# Substitutions at the interface of a nanobody with a NIPSNAP family protein

Target, a NIPSNAP family protein from an Oscillospiraceae bacterium: MMYEVRIYRAKEGKFDKICNRFSDGTLRIFEKLNIEVTDFWIDKNKGVLVYVCKFDDIADQAKKWGLFSGDPEWKDLKMKSEENGPLLESIESFNMERAPFFNSK

Starting nanobody (VHH): QVQLQESGGGLVQPGGSLTLSCAASGYLISLYDMGWFRQAPGKENEGVAAIEAVEGLETYADSVKGRFTISRDNAKDTVYLRMNSLKPEDTAIYYCASLKQVSLRLSDVEYWGQGTQVTVSS

Here is the predicted structure of the unmutated complex.
């Protein structure tokens, strides 16, 4: 069992567009591909999104991200949402494990 | 393990175009941010372009913006660098690389390819 945190920083003026891309499409595509999102947080003032995906192992992670990046619905969504330029300044990700000192609810 | 093999280098005149390819082996390519780096004669390695694994966020060195395009084709396990409007200062050995994070920093390189020579000369 492994987790991946992904940290997105929106370009100036693009925060609402990236949020809408998630709500209008990306999260449904994740569900279609069985990519489990356990947590999703935003900081509207700083234009930051943080979310956590859960995978069985690194092979499951590689397979599911391969399916996502090659998905025609995702490619179309990305192309249309970015027709006036990229929405994101940066993306960081870290493979994570649950901290043994904290019980999540 | 990622194994990287570049192709497509060669001699081209100023203003010309070339496309480099990088064949990646292994079914983990979808986990790797990928990049192109270059080393010109007498200079240090520098990042040229990088592409993020999942959403495909692209980043470019200022010196190549508008002229070079990075892309990836996960069905073919291949990364490309399309180079247009080539200049003599683009002459270098070009390396494909897998990255820990999408960036142009050498410290983020995890695996290097073997390199392919690009020479821009009249």
């Amino acid at each position: 069992m492994m987790y991946e945190v992904r940290i997105y920083r929106a370009k100036e003026g693009k925060f609402d567009k990236i949020c809408n891309r998630f709500s209008d499409g990306t999260l449904r595509i994740f569900e279609k591909l069985n990519i489990e999102v356990t947590d999703f947080w935003i900081d509207k003032n700083k234009g930051v999104l943080v979310y956590v995906c859960k995978f069985d192992d690194i092979a499951d992670q590689a397979k599911k991200w391969g399916l996502f990046s090659g998905d025609p619905e995702w490619k179309d969504l990305k192309m249309k949402s970015e027709e006036n330029g990229p929405l994101l300044e940066s993306i960081e990700s870290f493979n994570m494990e649950r901290a043994p000192f904290f019980n999540s609810k | 393990q990622v194994q990287l093999q570049e192709s497509g280098g060669g001699l081209v005149q100023p203003g010309g175009s070339l496309t480099l390819s990088c064949a990646a082996s292994g079914y983990l390519i979808s986990l790797y941010d990928m990049g192109w780096f270059r080393q010109a004669p007498g200079k240090e390695n520098e990042g040229v372009a990088a592409i993020e694994a999942v959403e495909g966020l692209e980043t470019y060195a200022d010196s190549v913006k508008g002229r070079f395009t990075i892309s990836r084709d996960n069905a073919k396990d291949t990364v490309y660098l399309r180079m247009n409007s080539l200049k003599p200062e683009d002459t270098a050995i070009y390396y494909c690389a897998s990255l820990k994070q999408v960036s142009l920093r050498l410290s983020d390189v995890e695996y290097w390819g073997q390199g392919t020579q690009v020479t821009v000369s009249s």

Residues are numbered sequentially along each chain, not by an antibody scheme. The site spanned helices and strands of the target. In the binder's CDR1, Ser30 and Leu31 met a helical patch around target Ala62. In CDR2, Glu52 and Glu55 formed salt bridges with target Arg6 and Arg21, respectively, while Val54 and Leu57 supplied nonpolar contacts. Framework Asn74 was hydrogen-bonded to target Ser69.

All structures and binding effects were computed, and none was tested experimentally. Each variant was made from the best nanobody design at that point, called the template.

## CDR2 and the strand surface

Leu57→Ile was predicted to be damaging. Both side chains lay against target Leu88, Ser90 and Ile91, so the contacts did not explain the difference. Isoleucine branches closer to the backbone and may have fitted this surface less comfortably.

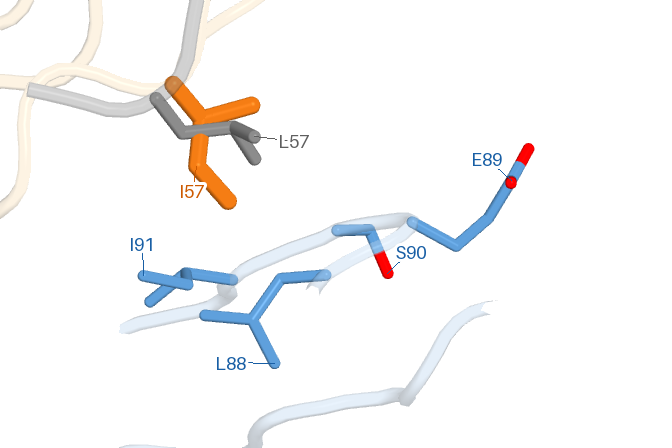
Leu57→Ile, with the old side chain in gray, the new one in orange, and target Leu88, Glu89, Ser90 and Ile91 in blue. Dashes in these pictures mark polar contacts in a single prediction; only those that persist from model to model count as bonds in the text.

For Val54→Asp, the predicted effect was severely damaging. Valine had nestled against target Arg6, Trp65 and Phe68, whereas the variant could not be placed reliably on the target. Burying a carboxylate beside aromatic rings probably cost more than the nearby arginine could repay.

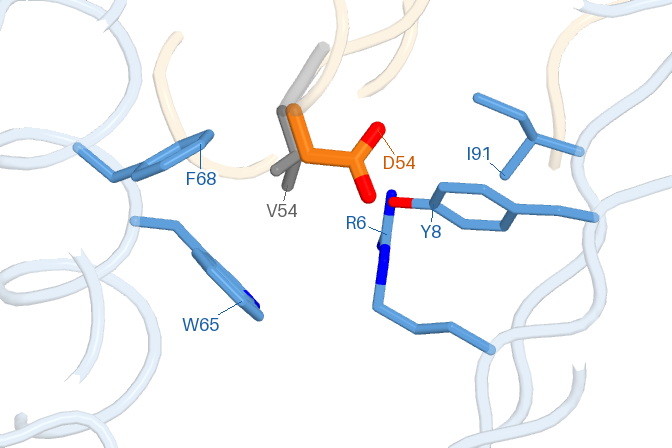
Val54→Asp overlaid on the template's pose, beside target Arg6, Trp65 and Phe68.

Glu55→Met was predicted to be tolerated, with no clear gain, and was not retained. Methionine gave up the hydrogen bond to target Tyr8 and the salt bridge to Arg21, but kept contact with Tyr8, Trp74 and Ile91 and reached Phe22 and Phe68. The added nonpolar packing may have offset the lost polar bonds.

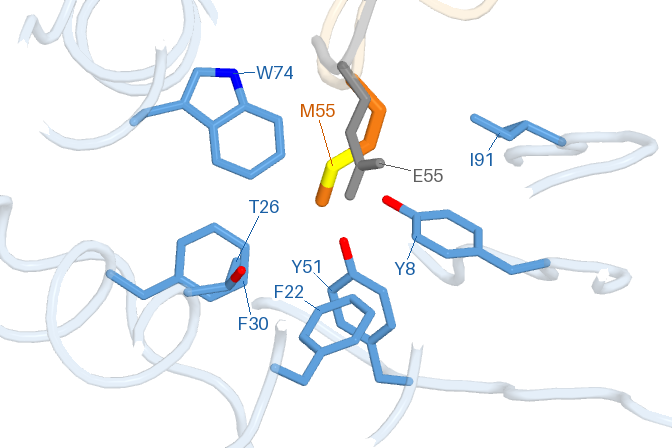
Glu55→Met among target Tyr8, Phe22, Trp74 and Ile91.

## The helical patch and surrounding loops

In CDR1, Ser30→Pro was predicted to be advantageous, and this variant became the template. Serine's hydrogen bond to the backbone of target Ala62 gave way to proline resting against Gly66, while binder Leu31 gained contact with target Trp65. The rigid ring may have held the loop in a shape suited to the helix.

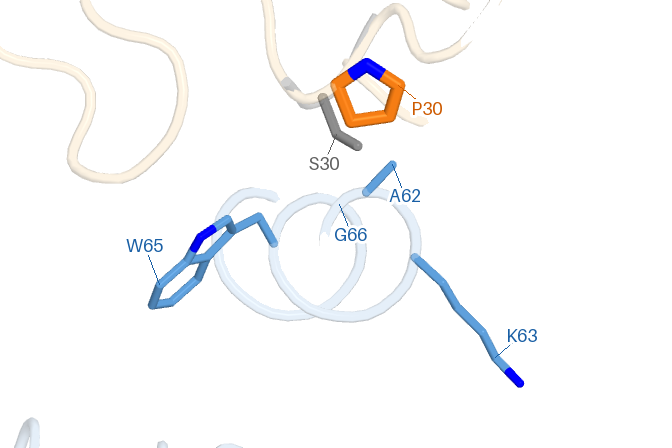
Ser30→Pro beside target Ala62, Trp65 and Gly66.

Leu28→Phe + Ala53→Leu + Glu55→Arg, spanning CDR1 and CDR2, was predicted to be severely damaging. No dependable complex emerged. In the template, Leu28 had contacted target Ile58 and Ala62, Ala53 had grazed Ser69, and Glu55 had paired with Arg21. Placing a positive charge near that arginine was a plausible cause, although the substitutions were not separated.

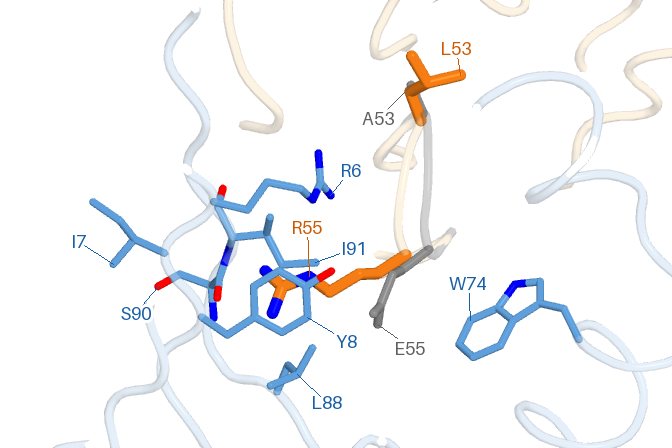
Glu55→Arg and Ala53→Leu overlaid on the template's pose, near target Arg6, Tyr8, Trp74 and Ile91.

The CDR3 substitution Lys100→Arg was predicted to be neutral, leaving the template unchanged. It preserved the positive charge, and neither side chain engaged the target consistently.

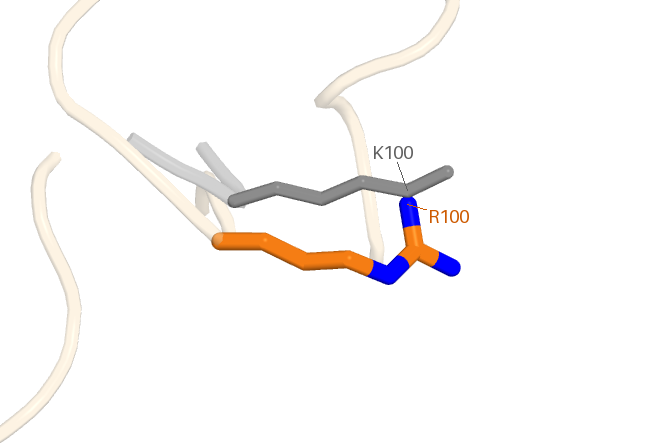
Lys100→Arg, with no target residue near enough to be drawn.

A damaging effect was predicted for Leu28→Ile + Leu57→Asp + Glu58→Asp. Binder position 28 lost its hold on target Ile58 and Ala62, and binder Leu31 lost Trp65. Asp57 exchanged leucine's packing for a salt bridge with target Lys78, but also approached the like-charged Glu82. CDR2 position 58 had no lasting contact in either form. The new ion pair apparently did not compensate for the combined losses.

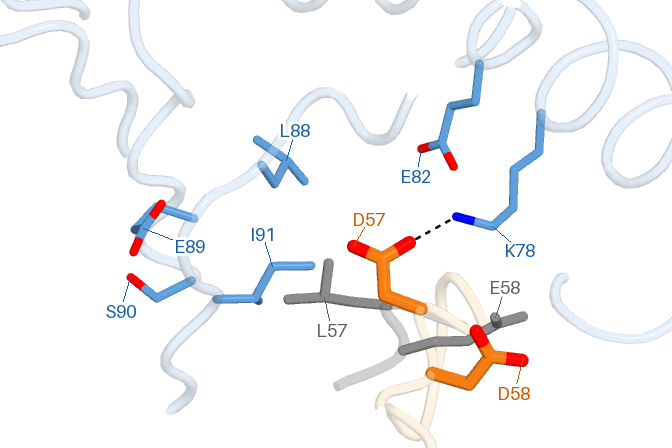
Leu57→Asp and Glu58→Asp with target Lys78, Glu82, Leu88 and Ile91.

Asp33→Asn + Lys100→Arg + Asp108→Glu was predicted to be advantageous, and all three substitutions were carried forward. None of these positions, the first in CDR1 and the others in CDR3, made a persistent target contact before or after. However, binder Gln101 now lay against target Glu92, suggesting an indirect adjustment of CDR3. Arg100 alone had been neutral, and the gain could not be assigned to any one substitution.

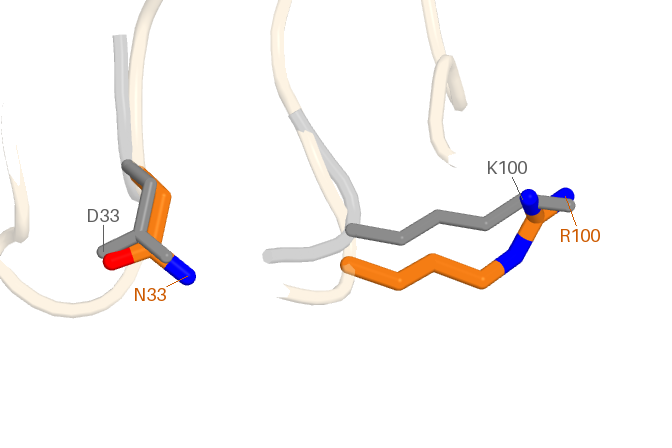
Asp33→Asn and Lys100→Arg, with no target residue within drawing range.

Ile29→Phe, in CDR1, was predicted to be tolerated without benefit and was not adopted. Neither residue settled against the target. Neighboring binder Leu28 lost its contact with target Ala62, evidently at little net cost.

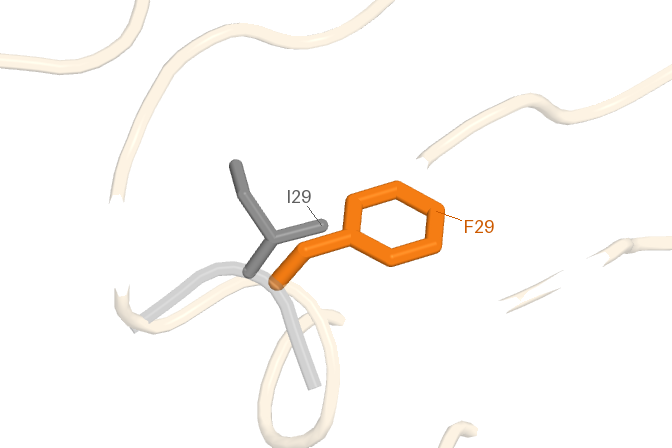
Ile29→Phe, with no target residue close enough to show.

## Leucine contacts and the target's arginines

Leu28→Met + Leu31→His + Glu55→Gln was predicted to be strongly damaging. Met28 disengaged from the helix, and His31 kept target Ala62 and Trp65 but lost Ile58 and Gln61. Gln55 preserved glutamate's packing and hydrogen-bonded to target Tyr8 and Arg21, without a salt bridge. Because uncharged methionine had been tolerated at position 55, the thinner CDR1 packing seemed the likelier cause.

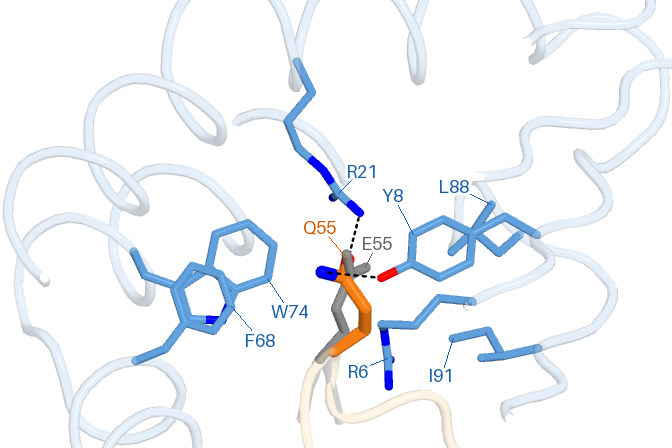
Glu55→Gln among target Tyr8, Arg21, Trp74 and Ile91.

The prediction for Tyr27→Phe + Leu57→Pro + Gln101→Glu was a severely damaging effect. CDR1 position 27 lost a faint contact with target Ala59, Pro57 no longer reached target Ser90, and binder Leu31 lost target Trp65. Gln101 had contacted target Glu92 and hydrogen-bonded to the Ser93 backbone, whereas glutamate merely set a negative charge beside Glu92. Both repulsion and proline's constraint on CDR2 may have contributed.

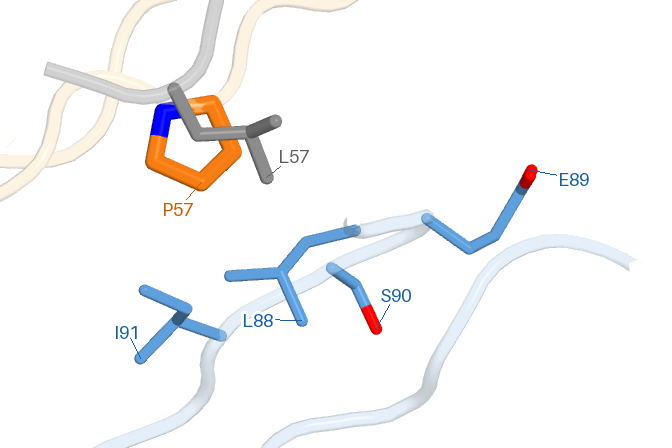
Leu57→Pro beside target Leu88, Glu89, Ser90 and Ile91.

Tyr27→Asp + Glu52→Phe + Gly56→Leu was predicted to be highly damaging. Phe52 retained contact with target Ile91 but could not form the salt bridge to Arg6. Binder Glu55 paired with Arg6 instead, abandoning target Arg21 and Trp74. Asp27 made no lasting contact, and CDR2 position 56 still only brushed target Lys78. The rearrangement suggested that an acid at position 52 helped organize the loop.

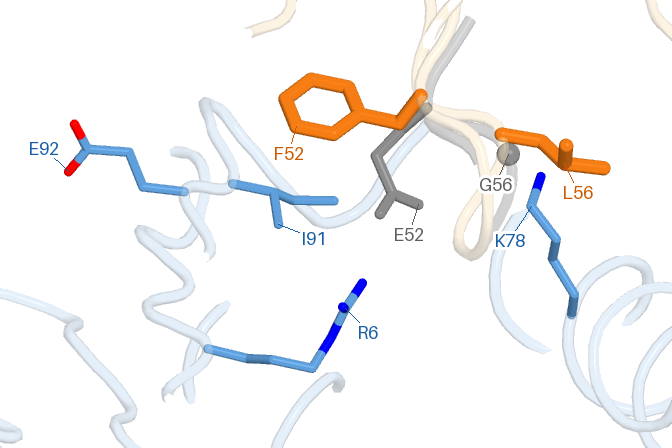
Glu52→Phe and Gly56→Leu with target Arg6, Lys78 and Ile91.

Combining Tyr27→Val + Leu31→Ile + Glu52→Pro was also predicted to be highly damaging, and the binding orientation became uncertain. Tyr27 had been marginal, but Leu31 had covered the helical patch and Glu52 had paired with target Arg6. Loss of that salt bridge, altered branching in CDR1 or backbone strain from proline could each have mattered.

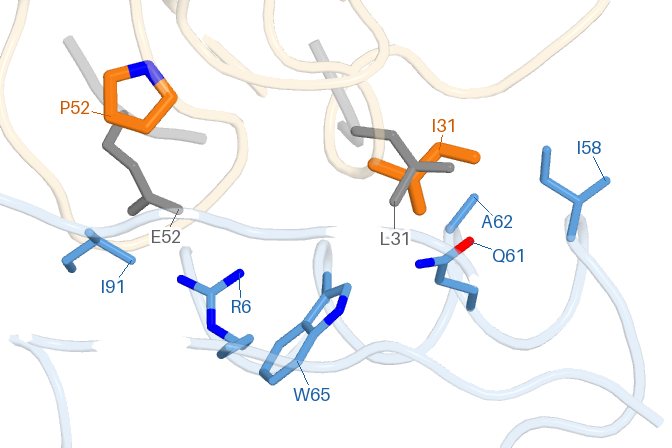
Leu31→Ile and Glu52→Pro with target Arg6, Ile58, Trp65 and Ile91.

## The surfaces around target Ala62 and Ile91

Leu28→Phe + Glu55→Asp + Val102→Ile was predicted to be advantageous and supplied the new template. The larger Phe28 added target Ala59 to its contacts with Ile58 and Ala62. In CDR3, Ile102 rested against target Ile91, which valine had scarcely reached. The shorter Asp55 left target Tyr8 and Trp74 but kept Arg21 and Ile91, and gained a salt bridge and a backbone hydrogen bond with Lys78, despite lying near Glu82. Fuller packing, the new charge pairing or both may have produced the gain.

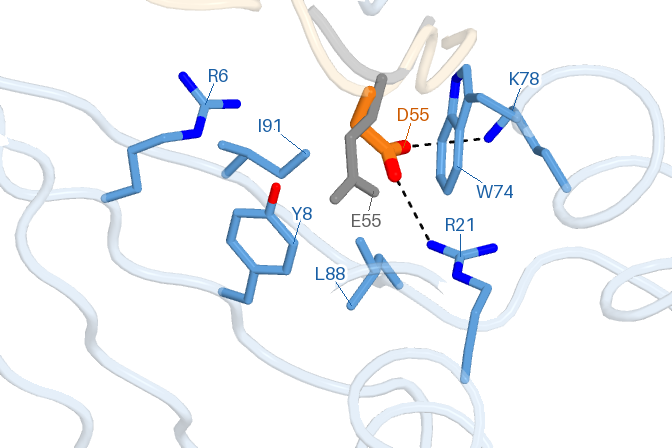
Glu55→Asp among target Tyr8, Arg21, Trp74, Lys78 and Ile91.

For Asp55→Ile + Leu57→Arg + Ile102→Leu, a severely damaging effect was predicted, with no well-defined bound arrangement. Isoleucine could not reproduce the salt bridges to target Arg21 and Lys78, and arginine put a charge where leucine had covered target Leu88 and Ile91. All three original residues had touched Ile91, so disrupted packing there may have added to the loss.

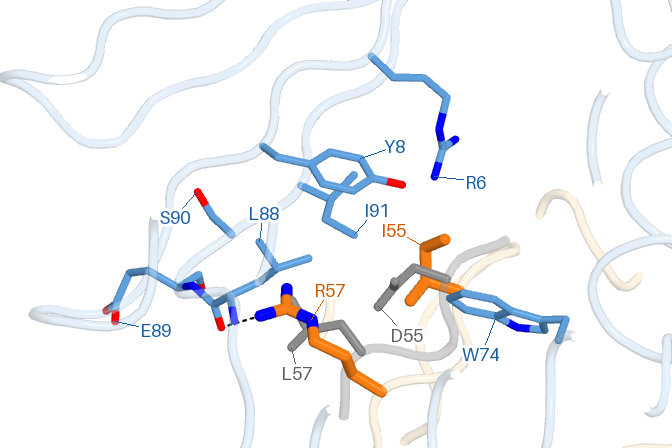
Asp55→Ile and Leu57→Arg overlaid on the template's pose, near target Tyr8, Trp74, Leu88 and Ile91.

Phe28→Pro + Pro30→Ala + Asp55→Glu was predicted to be strongly damaging. Pro28 and Ala30 only skimmed the helix, and binder Leu31 lost target Trp65. Glu55 regained target Tyr8 and Trp74 while giving up the salt bridge to Lys78. Since glutamate had served in earlier templates, the loosened CDR1 was the more plausible explanation.

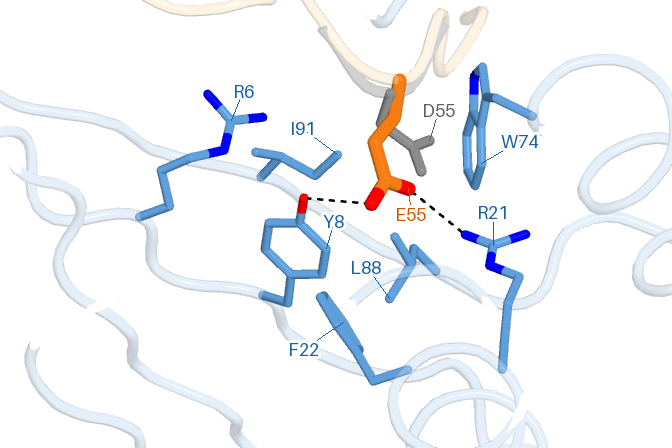
Asp55→Glu among target Tyr8, Arg21, Trp74 and Ile91.

On its own, Val54→Gly was predicted to be damaging. Without a side chain, this position made only glancing contact with target Arg6, Trp65, Phe68 and nearby residues. Binder Asp55 gained contact with target Trp74, but this apparently did not make up for the space valine had filled.

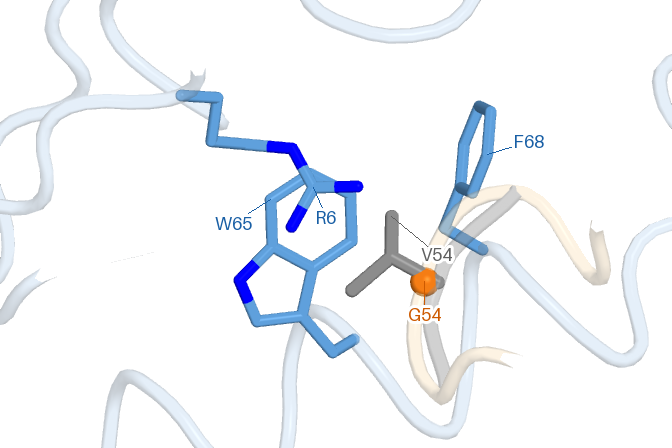
Val54→Gly facing target Arg6, Trp65 and Phe68.

Ala53→Val + Leu57→Tyr + Gln101→Arg was predicted to be damaging. Position 53 still only grazed target Ser69. Tyr57 kept target Leu88 and Ile91 and exchanged Ser90 for Glu89, whose backbone it hydrogen-bonded. Arg101 lost target Glu92 and Ser93 and merely brushed Phe94, while binder Leu31 lost target Trp65. These losses may have outweighed anything tyrosine offered.

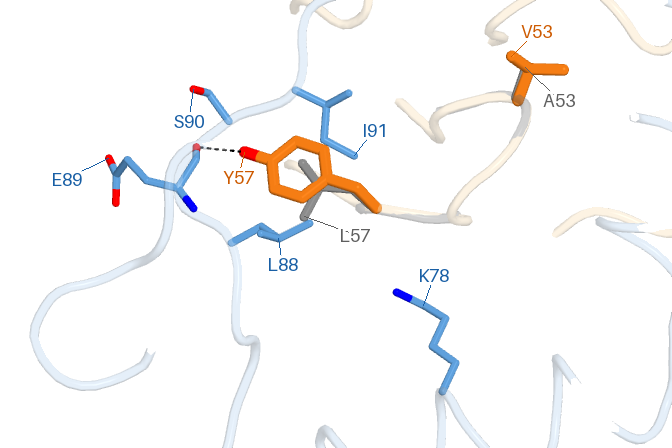
Leu57→Tyr and Ala53→Val with target Leu88, Glu89, Ser90 and Ile91.

## The whole interface

The best design carried Leu28→Phe + Ser30→Pro + Asp33→Asn + Glu55→Asp + Lys100→Arg + Val102→Ile + Asp108→Glu. It was predicted to be far better than the starting nanobody, and its interface was modeled with confidence.

Final nanobody: QVQLQESGGGLVQPGGSLTLSCAASGYFIPLYNMGWFRQAPGKENEGVAAIEAVDGLETYADSVKGRFTISRDNAKDTVYLRMNSLKPEDTAIYYCASLRQISLRLSEVEYWGQGTQVTVSS

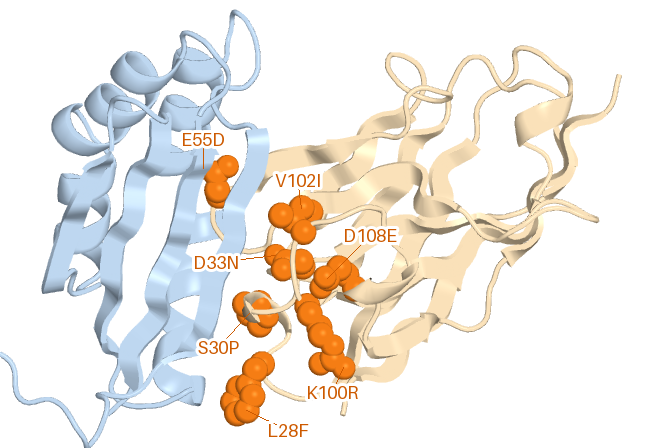
The final complex, with the target in pale blue, the binder in pale orange and the side chains that differ from the start as orange spheres.

Against the target's helical surface from Ile58 to Gly66, the predictions favored a nonpolar CDR1 with Phe28, Pro30 and Leu31. Of the retained substitutions, only the proline showed a benefit in isolation.

In CDR2, they favored an acid at position 52 for target Arg6, a compact hydrophobic residue at 54 for Trp65 and Phe68, and leucine at 57 for Leu88 and Ile91. Position 55 was more permissive: methionine matched glutamate, while the best design used aspartate to bridge target Arg21 and Lys78. In CDR3, neutral Gln101 beside target Glu92 and Ser93 and nonpolar Ile102 against Ile91 extended the interface, and framework Asn74 kept its hydrogen bond to target Ser69.

The predictions argued most directly against aspartate or glycine at binder position 54 and isoleucine at 57. With less certainty, because the evidence came from combined substitutions, they also disfavored removing the acid at 52, placing a positive charge at 55, introducing a charge at 57 or 101, and thinning CDR1's contact with the helix.